Mutating a nanobody against an addiction module antitoxin

The target is an addiction module antitoxin from Pseudomonadota: MSIKWTKTALASVDDIAGFIAKDNPTRATSFVLELQAAVTKLQAHPGMGRAGRVPGTRELVLHKNYIAIYRVRGDDVEILRLHHAARNL

The starting nanobody, numbered sequentially along its chain: QVQLQESGGGLVQAGGSLRLSCAASGFTSTPLSMGWYRQAPGKEREFVAAIWRGGSANYADSVKGRFTISRDNAKNTVYLQMNSLKPEDTAVYYCAALGLRGGYLPLYWGQGTQVTVSS

This is the structural model for those sequences.
């Protein structure tokens, strides 16, 4: 399986990192790397997330309060967006 | 094919200034973040400054007020203006970029440029 990052998903990462970087710039970078490591698990285990709110999508908890919304299409895992679970419930 | 090319390092007396540059190539899109880390002999690599593509810039406490980071997104180039340099700033300075390549967002590193601040 290949991971495909959509423009919306990349914008999500930028927003998350920008929020963290206001208080802890070193952590902003390391946190993005942690989120990516979690997303990369979908290469081997594309079904490990739960069924998403929109039909055809799935959700993976990447970190406390952070989730990725994704879908599997053919040999690709498309990362659709990331968000902070507490705000976007 | 990702390349980070640093320039602008050298020897300077305490109180002096240097400007570092780092040009990035080979990314699929504008890097989410570009920045600088440094490593003094016998120490771990430490964060210096980063600038995100939205314009937010962040600094280590030890360099605030003395160093200024900026970026040119059209050129994928980041700059570090270092003023009021101290002997403690002596280190190898590494450019770092967080950008999309081949379906993931690894942190890429340059080869480093030496900055030496003499008393």
């Amino acid at each position: 399986m290949s991971i495909k990052w959509t423009k919306t998903a990349l914008a999500s990462v930028d927003d998350i990192a920008g929020f963290i970087a206001k208080d802890n710039p070193t952590r902003a970078t390391s946190f993005v790397l942690e989120l990516q490591a979690a997303v990369t698990k979908l290469q081997a285990h594309p079904g490990m997330g739960r069924a998403g709110r929109v039909p055809g999508t799935r959700e993976l908890v990447l970190h406390k309060n952070y989730i990725a919304i994704y879908r599997v299409r053919g040999d690709d895992v498309e990362i659709l967006r990331l968000h902070h679970a507490a705000r976007n419930l | 094919q990702v390349q980070l090319q640093e320039s602008g390092g050298g020897l300077v007396q305490a109180g002096g200034s240097l400007r570092l540059s780092c040009a990035a190539s080979g990314f699929t899109s504008t890097p989410l973040s570009m920045g600088w880390y440094r490593q003094a002999p016998g120490k771990e690599r430490e964060f210096v400054a980063a600038i995100w593509r939205g314009g937010s810039a962040n600094y280590a406490d030890s360099v605030k007020g003395r160093f200024t980071i900026s970026r040119d997104n059209a050129k994928n180039t980041v700059y570090l203006q270092m003023n009021s340099l101290k002997p403690e700033d002596t280190a190898v300075y590494y450019c770092a970029a967080l950008g999309l390549r081949g379906g993931y967002l690894p942190l890429y590193w340059g080869q480093g440029t030496q900055v030496t601040v003499s008393s």

All structures and outcomes here come from computer prediction, and none has been measured in an experiment.

Step 1. Gly103Phe, in the binder's CDR3, gives weaker predicted binding than the starting sequence, which remains the working design. Phenylalanine adds bulk and restricts a backbone that glycine leaves flexible. Neither version is placed reliably on the target, however, so no particular contact can be blamed.

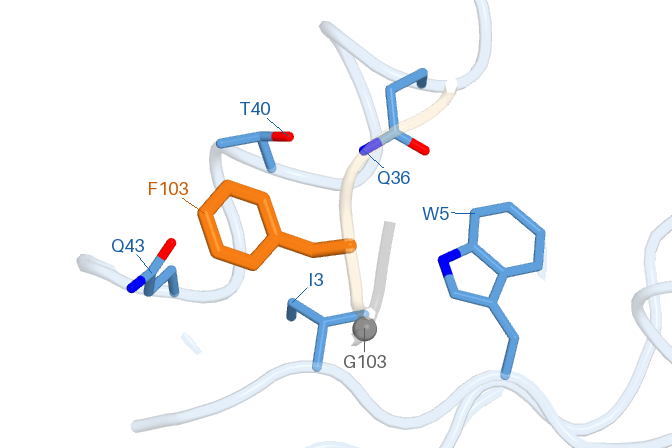
Gly103Phe near target Trp5, Gln36, Thr40 and Gln43, with the old side chain in gray, the new one in orange and the target's residues in blue. Throughout, dashed lines are the polar contacts of just the one model drawn; some don't hold up in repeat predictions, and the text doesn't count them.

Step 2. Asn58Trp in CDR2 comes together with Gly103Leu and Pro106Gln in CDR3, and predicted binding is weaker. Two side chains grow considerably, and the loop loses a rigid proline. With no dependable model of the complex and three simultaneous mutations, the cause stays open.

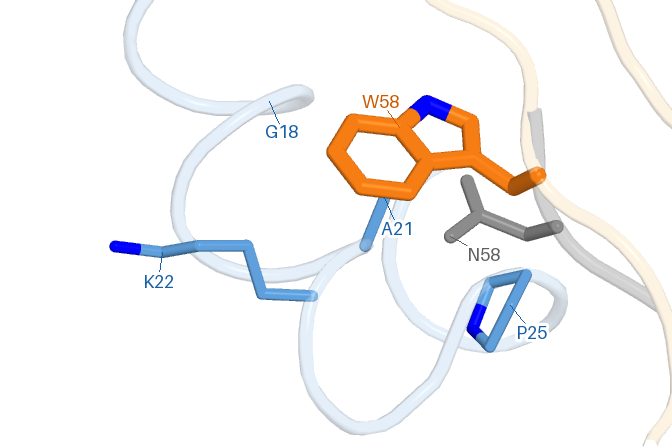
Asn58Trp beside target Gly18, Ala21, Lys22 and Pro25.

Step 3. Arg101Leu in CDR3 leaves predicted binding about the same and is not carried forward. Trading a positive charge for a hydrophobic side chain is a substantial chemical change, but the binder's position is uncertain with either residue.

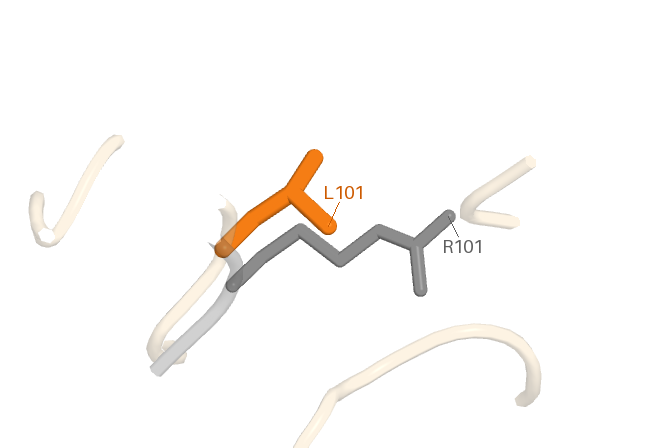
Arg101Leu, with no target residue near enough to be drawn.

Step 4. With Leu100Met in CDR3, predicted binding weakens. Methionine is still hydrophobic, but it is longer and more flexible than the branched leucine. Shape may therefore matter here, though there are no trustworthy contacts to confirm it.

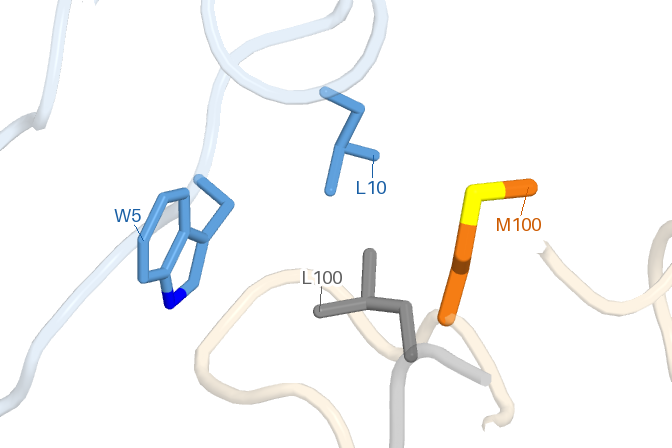
Leu100Met next to target Trp5 and Leu10.

Step 5. Trp52Tyr in CDR2 is predicted to bind more weakly. The residue stays aromatic, but the broad indole becomes a smaller, more polar phenol. Lost packing surface is one possible reason, and only a guess while the docking is unresolved.

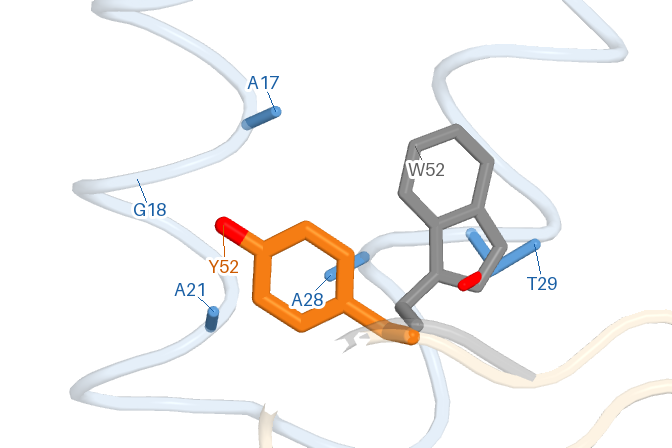
Trp52Tyr near target Ala17, Ala21, Ala28 and Thr29, with the old binder superimposed on the new pose.

Step 6. Combining Arg53Tyr in CDR2 with Tyr104Ala and Leu107Val in CDR3 makes predicted binding weaker. CDR2 loses a charge while two CDR3 side chains shrink. The complex remains too poorly defined to tell these effects apart.

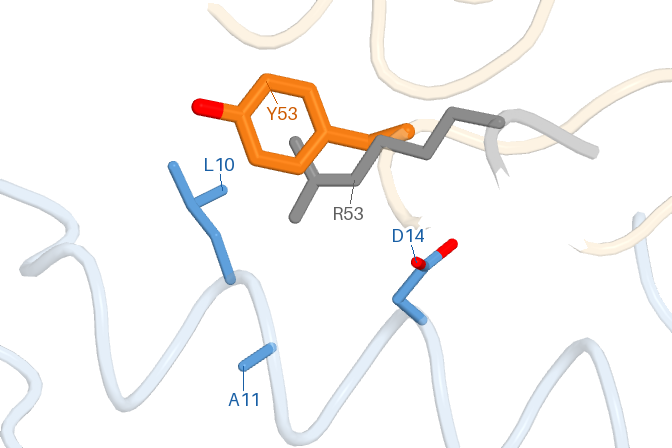
Arg53Tyr alongside target Leu10, Ala11 and Asp14.

Step 7. Asn58Val in CDR2 results in weaker predicted binding. Valine is close to asparagine in size, but its side chain cannot form hydrogen bonds. The amide may be useful, although neither model is firm enough to identify a partner for it.

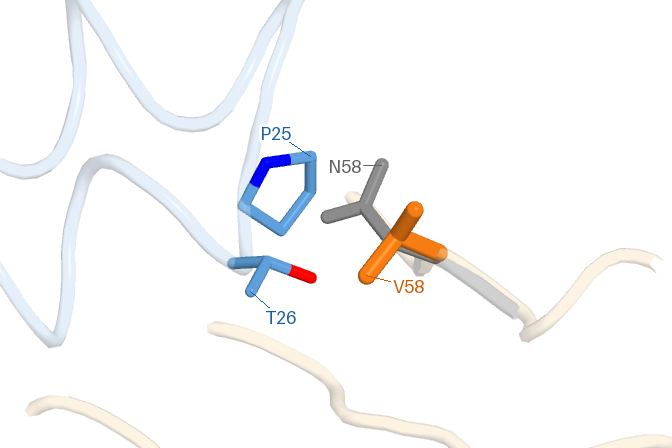
Asn58Val near target Pro25 and Thr26, with the old binder overlaid on the new pose.

Step 8. After Leu105Gln in CDR3, predicted binding is weaker. A polar amide replaces a hydrophobic side chain, which suggests that the position prefers to be nonpolar. No reliable contacts are available to support that reading.

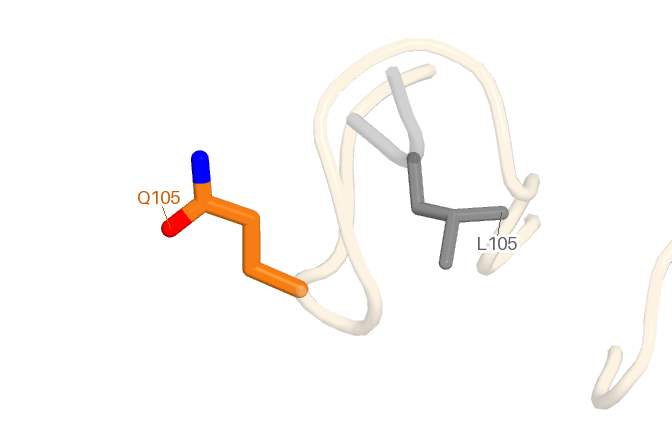
Leu105Gln, with the old binder superimposed on the new pose and no target residue within drawing range.

Step 9. Tyr104Ile in CDR3 weakens predicted binding. Isoleucine removes both the flat ring and the hydroxyl, and it branches close to the backbone. Without a settled placement on the target, any of these differences could be responsible.

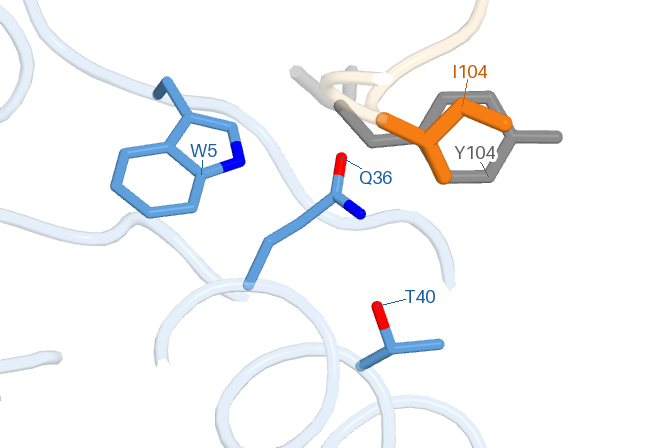
Tyr104Ile with target Trp5, Gln36 and Thr40.

Step 10. For Leu107Ala in CDR3, the prediction is weaker binding, so the working design is still the starting sequence. Cutting leucine back to a methyl group removes hydrophobic surface, but the uncertain models cannot show what that surface touches.

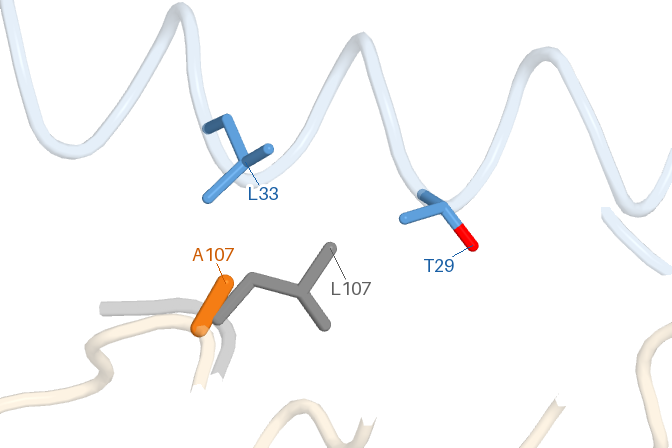
Leu107Ala beside target Thr29 and Leu33.

Step 11. Ser33Glu in CDR1 makes predicted binding much stronger, and this variant becomes the working design. The nanobody, which had no well-defined placement, now sits confidently on the target. Binder Glu33 forms a hydrogen bond with target Thr29, on a helix, and also packs against it. A plausible explanation is reach: glutamate extends well beyond serine, offering a carboxylate to accept a hydrogen bond and methylene groups to lie against the threonine. Since nothing else is mutated, the gain belongs to this substitution.

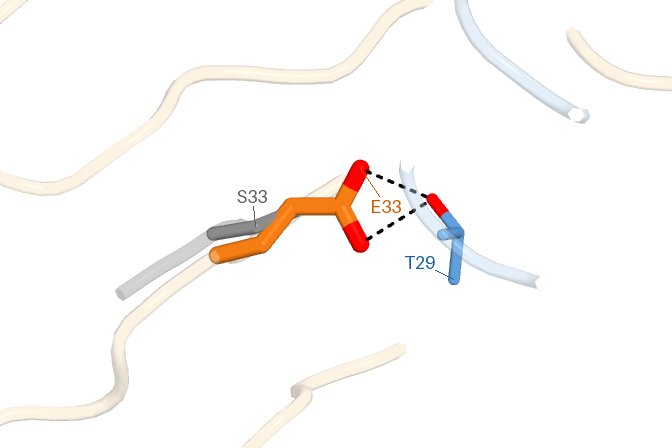
Ser33Glu next to target Thr29.

Step 12. Glu33Gly in CDR1, Arg53Tyr in CDR2 and Tyr104Ile in CDR3 together give much weaker predicted binding, and none is kept. In the working design, binder Glu33 bonds to target Thr29, binder Arg53 packs against target Asp14 and forms a salt bridge with it, and binder Tyr104 rests on target Gln36. After the mutations, the complex is no longer well defined. Losing Glu33 is a natural suspect given step 11, but Tyr104Ile is also unfavorable alone in step 9, and tyrosine cannot preserve a salt bridge.

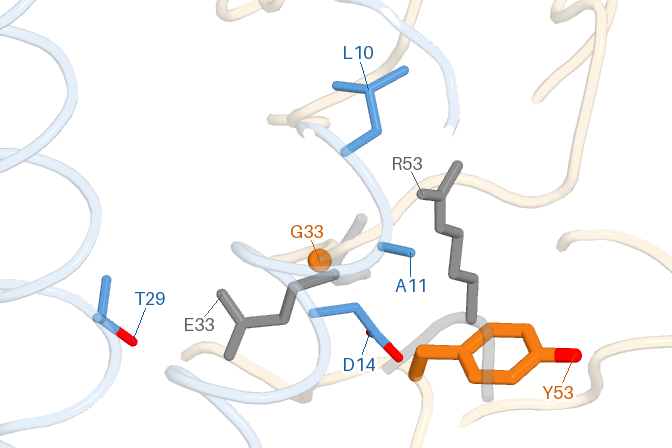
Arg53Tyr and Glu33Gly with target Leu10, Ala11, Asp14 and Thr29.

Step 13. With Leu32Glu in CDR1, predicted binding is stronger, and the mutation joins the working design. The local contacts do not explain this well. Binder Leu32 packs against target Leu10 and Val13, whereas Glu32 keeps only Leu10 and brings a negative charge close to the target's negative Asp14. Elsewhere, binder Trp52 gains a contact with target Val32, so a shift in how the nanobody sits may outweigh the local cost.

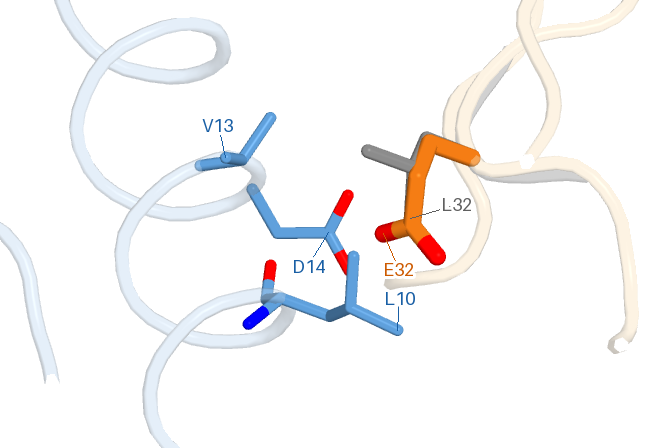
Leu32Glu beside target Leu10, Val13 and Asp14.

Step 14. Glu32Leu in CDR1, Arg53Leu in CDR2 and Leu105Ile in CDR3 strengthen predicted binding, and all three enter the working design. Restoring binder Leu32 recovers the contact with target Val13 and removes the like charge near target Asp14. Binder position 53 gives up its packing and salt bridge with Asp14, but the backbones of binder Leu53 and Gly54 now hydrogen bond to that aspartate. Binder Ile105 packs against target Trp5, where leucine touched target Leu10 and Val13, and it retains both the packing and the backbone hydrogen bond with target Gln36. The new backbone bonds may compensate for the salt bridge, although no single mutation can take the credit.

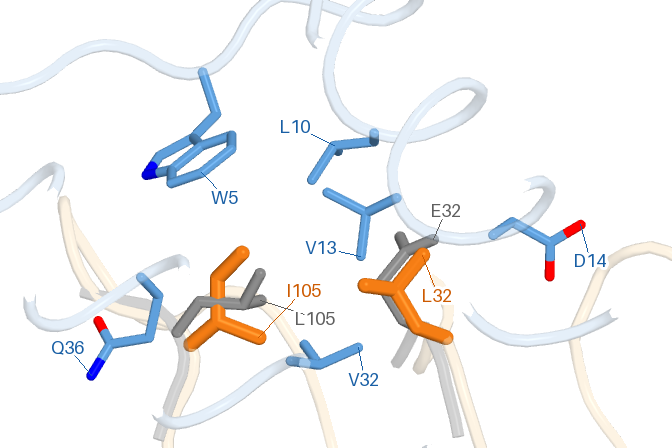
Leu105Ile and Glu32Leu among target Trp5, Leu10, Val13, Asp14, Val32 and Gln36.

Step 15. When Leu32Lys in CDR1 is combined with Leu100Tyr and Tyr104Arg in CDR3, predicted binding becomes much weaker, and the working design stands. Beforehand, binder Leu32 lies against target Leu10 and Val13, binder Leu100 against target Trp5, and binder Tyr104 against target Thr40, with a hydrogen bond to target Gln43. The mutant cannot be placed with confidence. Two new positive charges and a bulkier residue at 100 may disrupt this packing, but their individual effects are unknown. Charge at 32 is not harmful in itself, as step 13 shows.

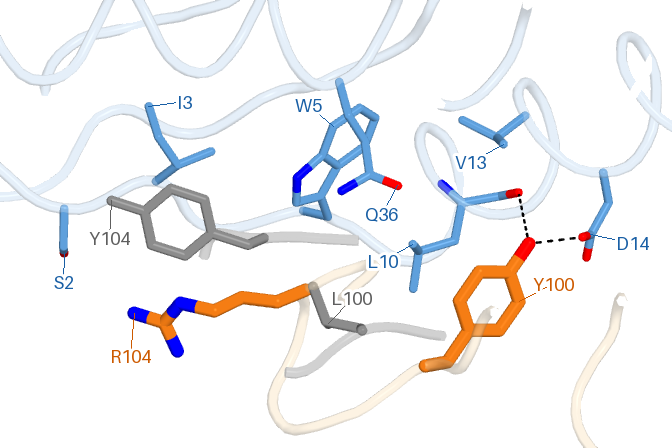
Leu100Tyr and Tyr104Arg with target residues including Ile3, Trp5, Leu10 and Gln36.

Step 16. Tyr104Phe in CDR3 makes no appreciable difference to predicted binding, so the working design keeps tyrosine. Phenylalanine still packs against target Thr40 but lacks the hydroxyl, and the hydrogen bond to target Gln43 disappears. That bond appears to add little, perhaps because water can satisfy the same polar groups.

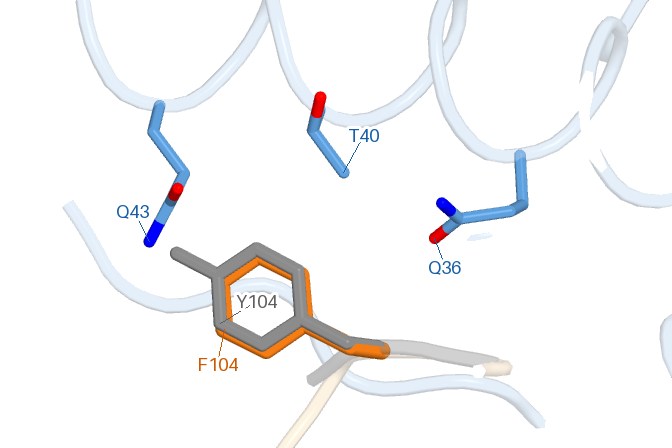
Tyr104Phe near target Gln36, Thr40 and Gln43.

Step 17. The combination of Leu32Phe in CDR1, Leu53Tyr in CDR2 and Tyr104Ile in CDR3 is predicted to bind much more weakly and is dropped. The old residues contact target Leu10 and Val13, Asp14, and Thr40 and Gln43, respectively, while the new variant has no reliable placement. Larger rings at 32 and 53 might crowd the target helix and disturb the backbone bonds to Asp14. Tyr104Ile could also account for the loss, so crowding is only a possibility.

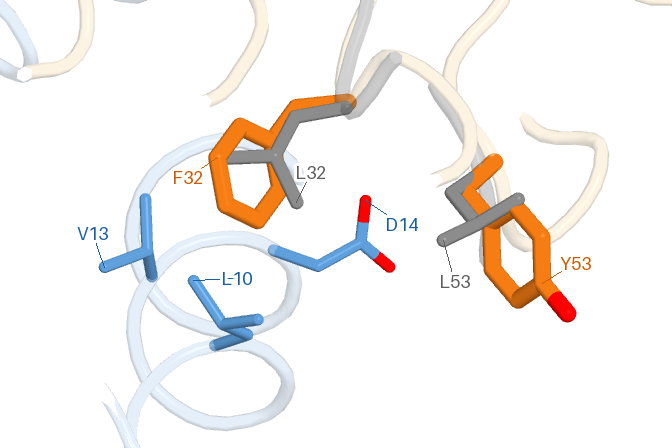
Leu32Phe and Leu53Tyr beside target Leu10, Val13 and Asp14.

Step 18. With Tyr104His in CDR3, predicted binding is essentially unchanged, and tyrosine stays. Histidine preserves the packing against target Thr40 and loses the hydrogen bond to target Gln43, just as phenylalanine does. Three rings of different polarity perform alike, while every variant with alanine, isoleucine or arginine here fares worse. This suggests that a flat ring is the useful feature, though of those last three only isoleucine is tested alone.

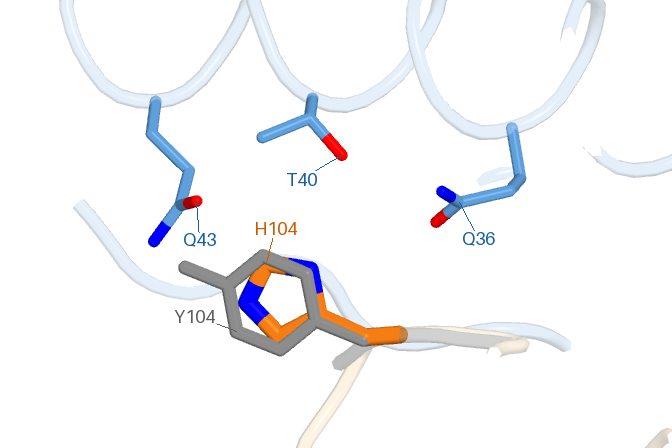
Tyr104His alongside target Gln36, Thr40 and Gln43.

The best design overall is the one from step 14. It differs from the start by Ser33Glu, Arg53Leu and Leu105Ile, and it has a confidently modelled interface and much stronger predicted binding.

Its sequence is: QVQLQESGGGLVQAGGSLRLSCAASGFTSTPLEMGWYRQAPGKEREFVAAIWLGGSANYADSVKGRFTISRDNAKNTVYLQMNSLKPEDTAVYYCAALGLRGGYIPLYWGQGTQVTVSS

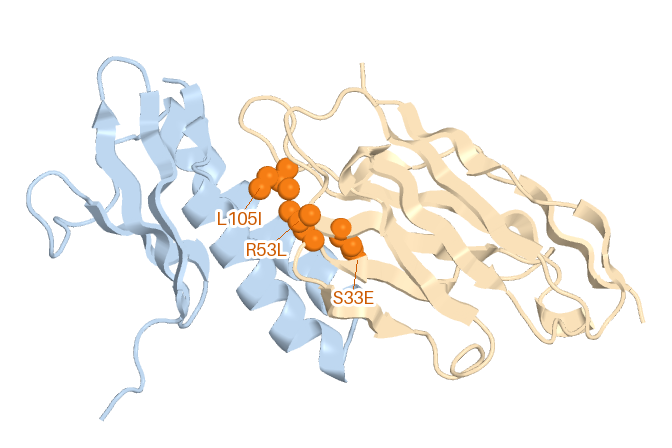
The whole final complex, with the target in pale blue, the binder in pale orange and the side chains that differ from the start as orange spheres.

For this target, the predictions favor hydrophobic packing along the helices and the strand residue Trp5, supported by well-placed hydrogen bonds. The clearest preference is for glutamate at binder position 33, reaching target Thr29. Next to it, binder Leu32 covers target Leu10 and Val13, although glutamate does better there in the design that still has Arg53 and Leu105. Leucine at 53 and isoleucine at 105 are favored as a pair, with the CDR2 backbone bonding to target Asp14 and Ile105 meeting target Trp5 and Gln36. A salt bridge to Asp14 appears dispensable. At binder position 104, tyrosine, phenylalanine and histidine all supply a suitable ring against target Thr40.

The predictions also favor keeping several original residues. In the final model, the large ring of binder Trp52 spans target Ala17, Ala28, Thr29 and Val32. Binder Asn58 hydrogen bonds to the backbone of target Ala21, and the backbone of binder Gly103 bonds to target Trp5. Binder Leu100 packs against that same tryptophan, and binder Leu107 against target Thr29 and Leu33. The single replacements tried at these positions all weaken predicted binding, though only in the poorly placed starting design. Binder Phe47, a framework residue on target Pro25 and Thr26, and binder Leu98, on target Val32 and Leu33, complete the interface but are never varied.

The changes to avoid, according to the predictions, are shrinking binder Trp52 or Leu107, putting a hydrophobic residue at 58, adding bulk at 103, replacing Leu100 with methionine, removing the ring at 104 and making 105 polar. Glycine at 33, lysine or phenylalanine at 32, and tyrosine at 53 or 100 also call for caution, though the evidence against them comes only from combined mutations.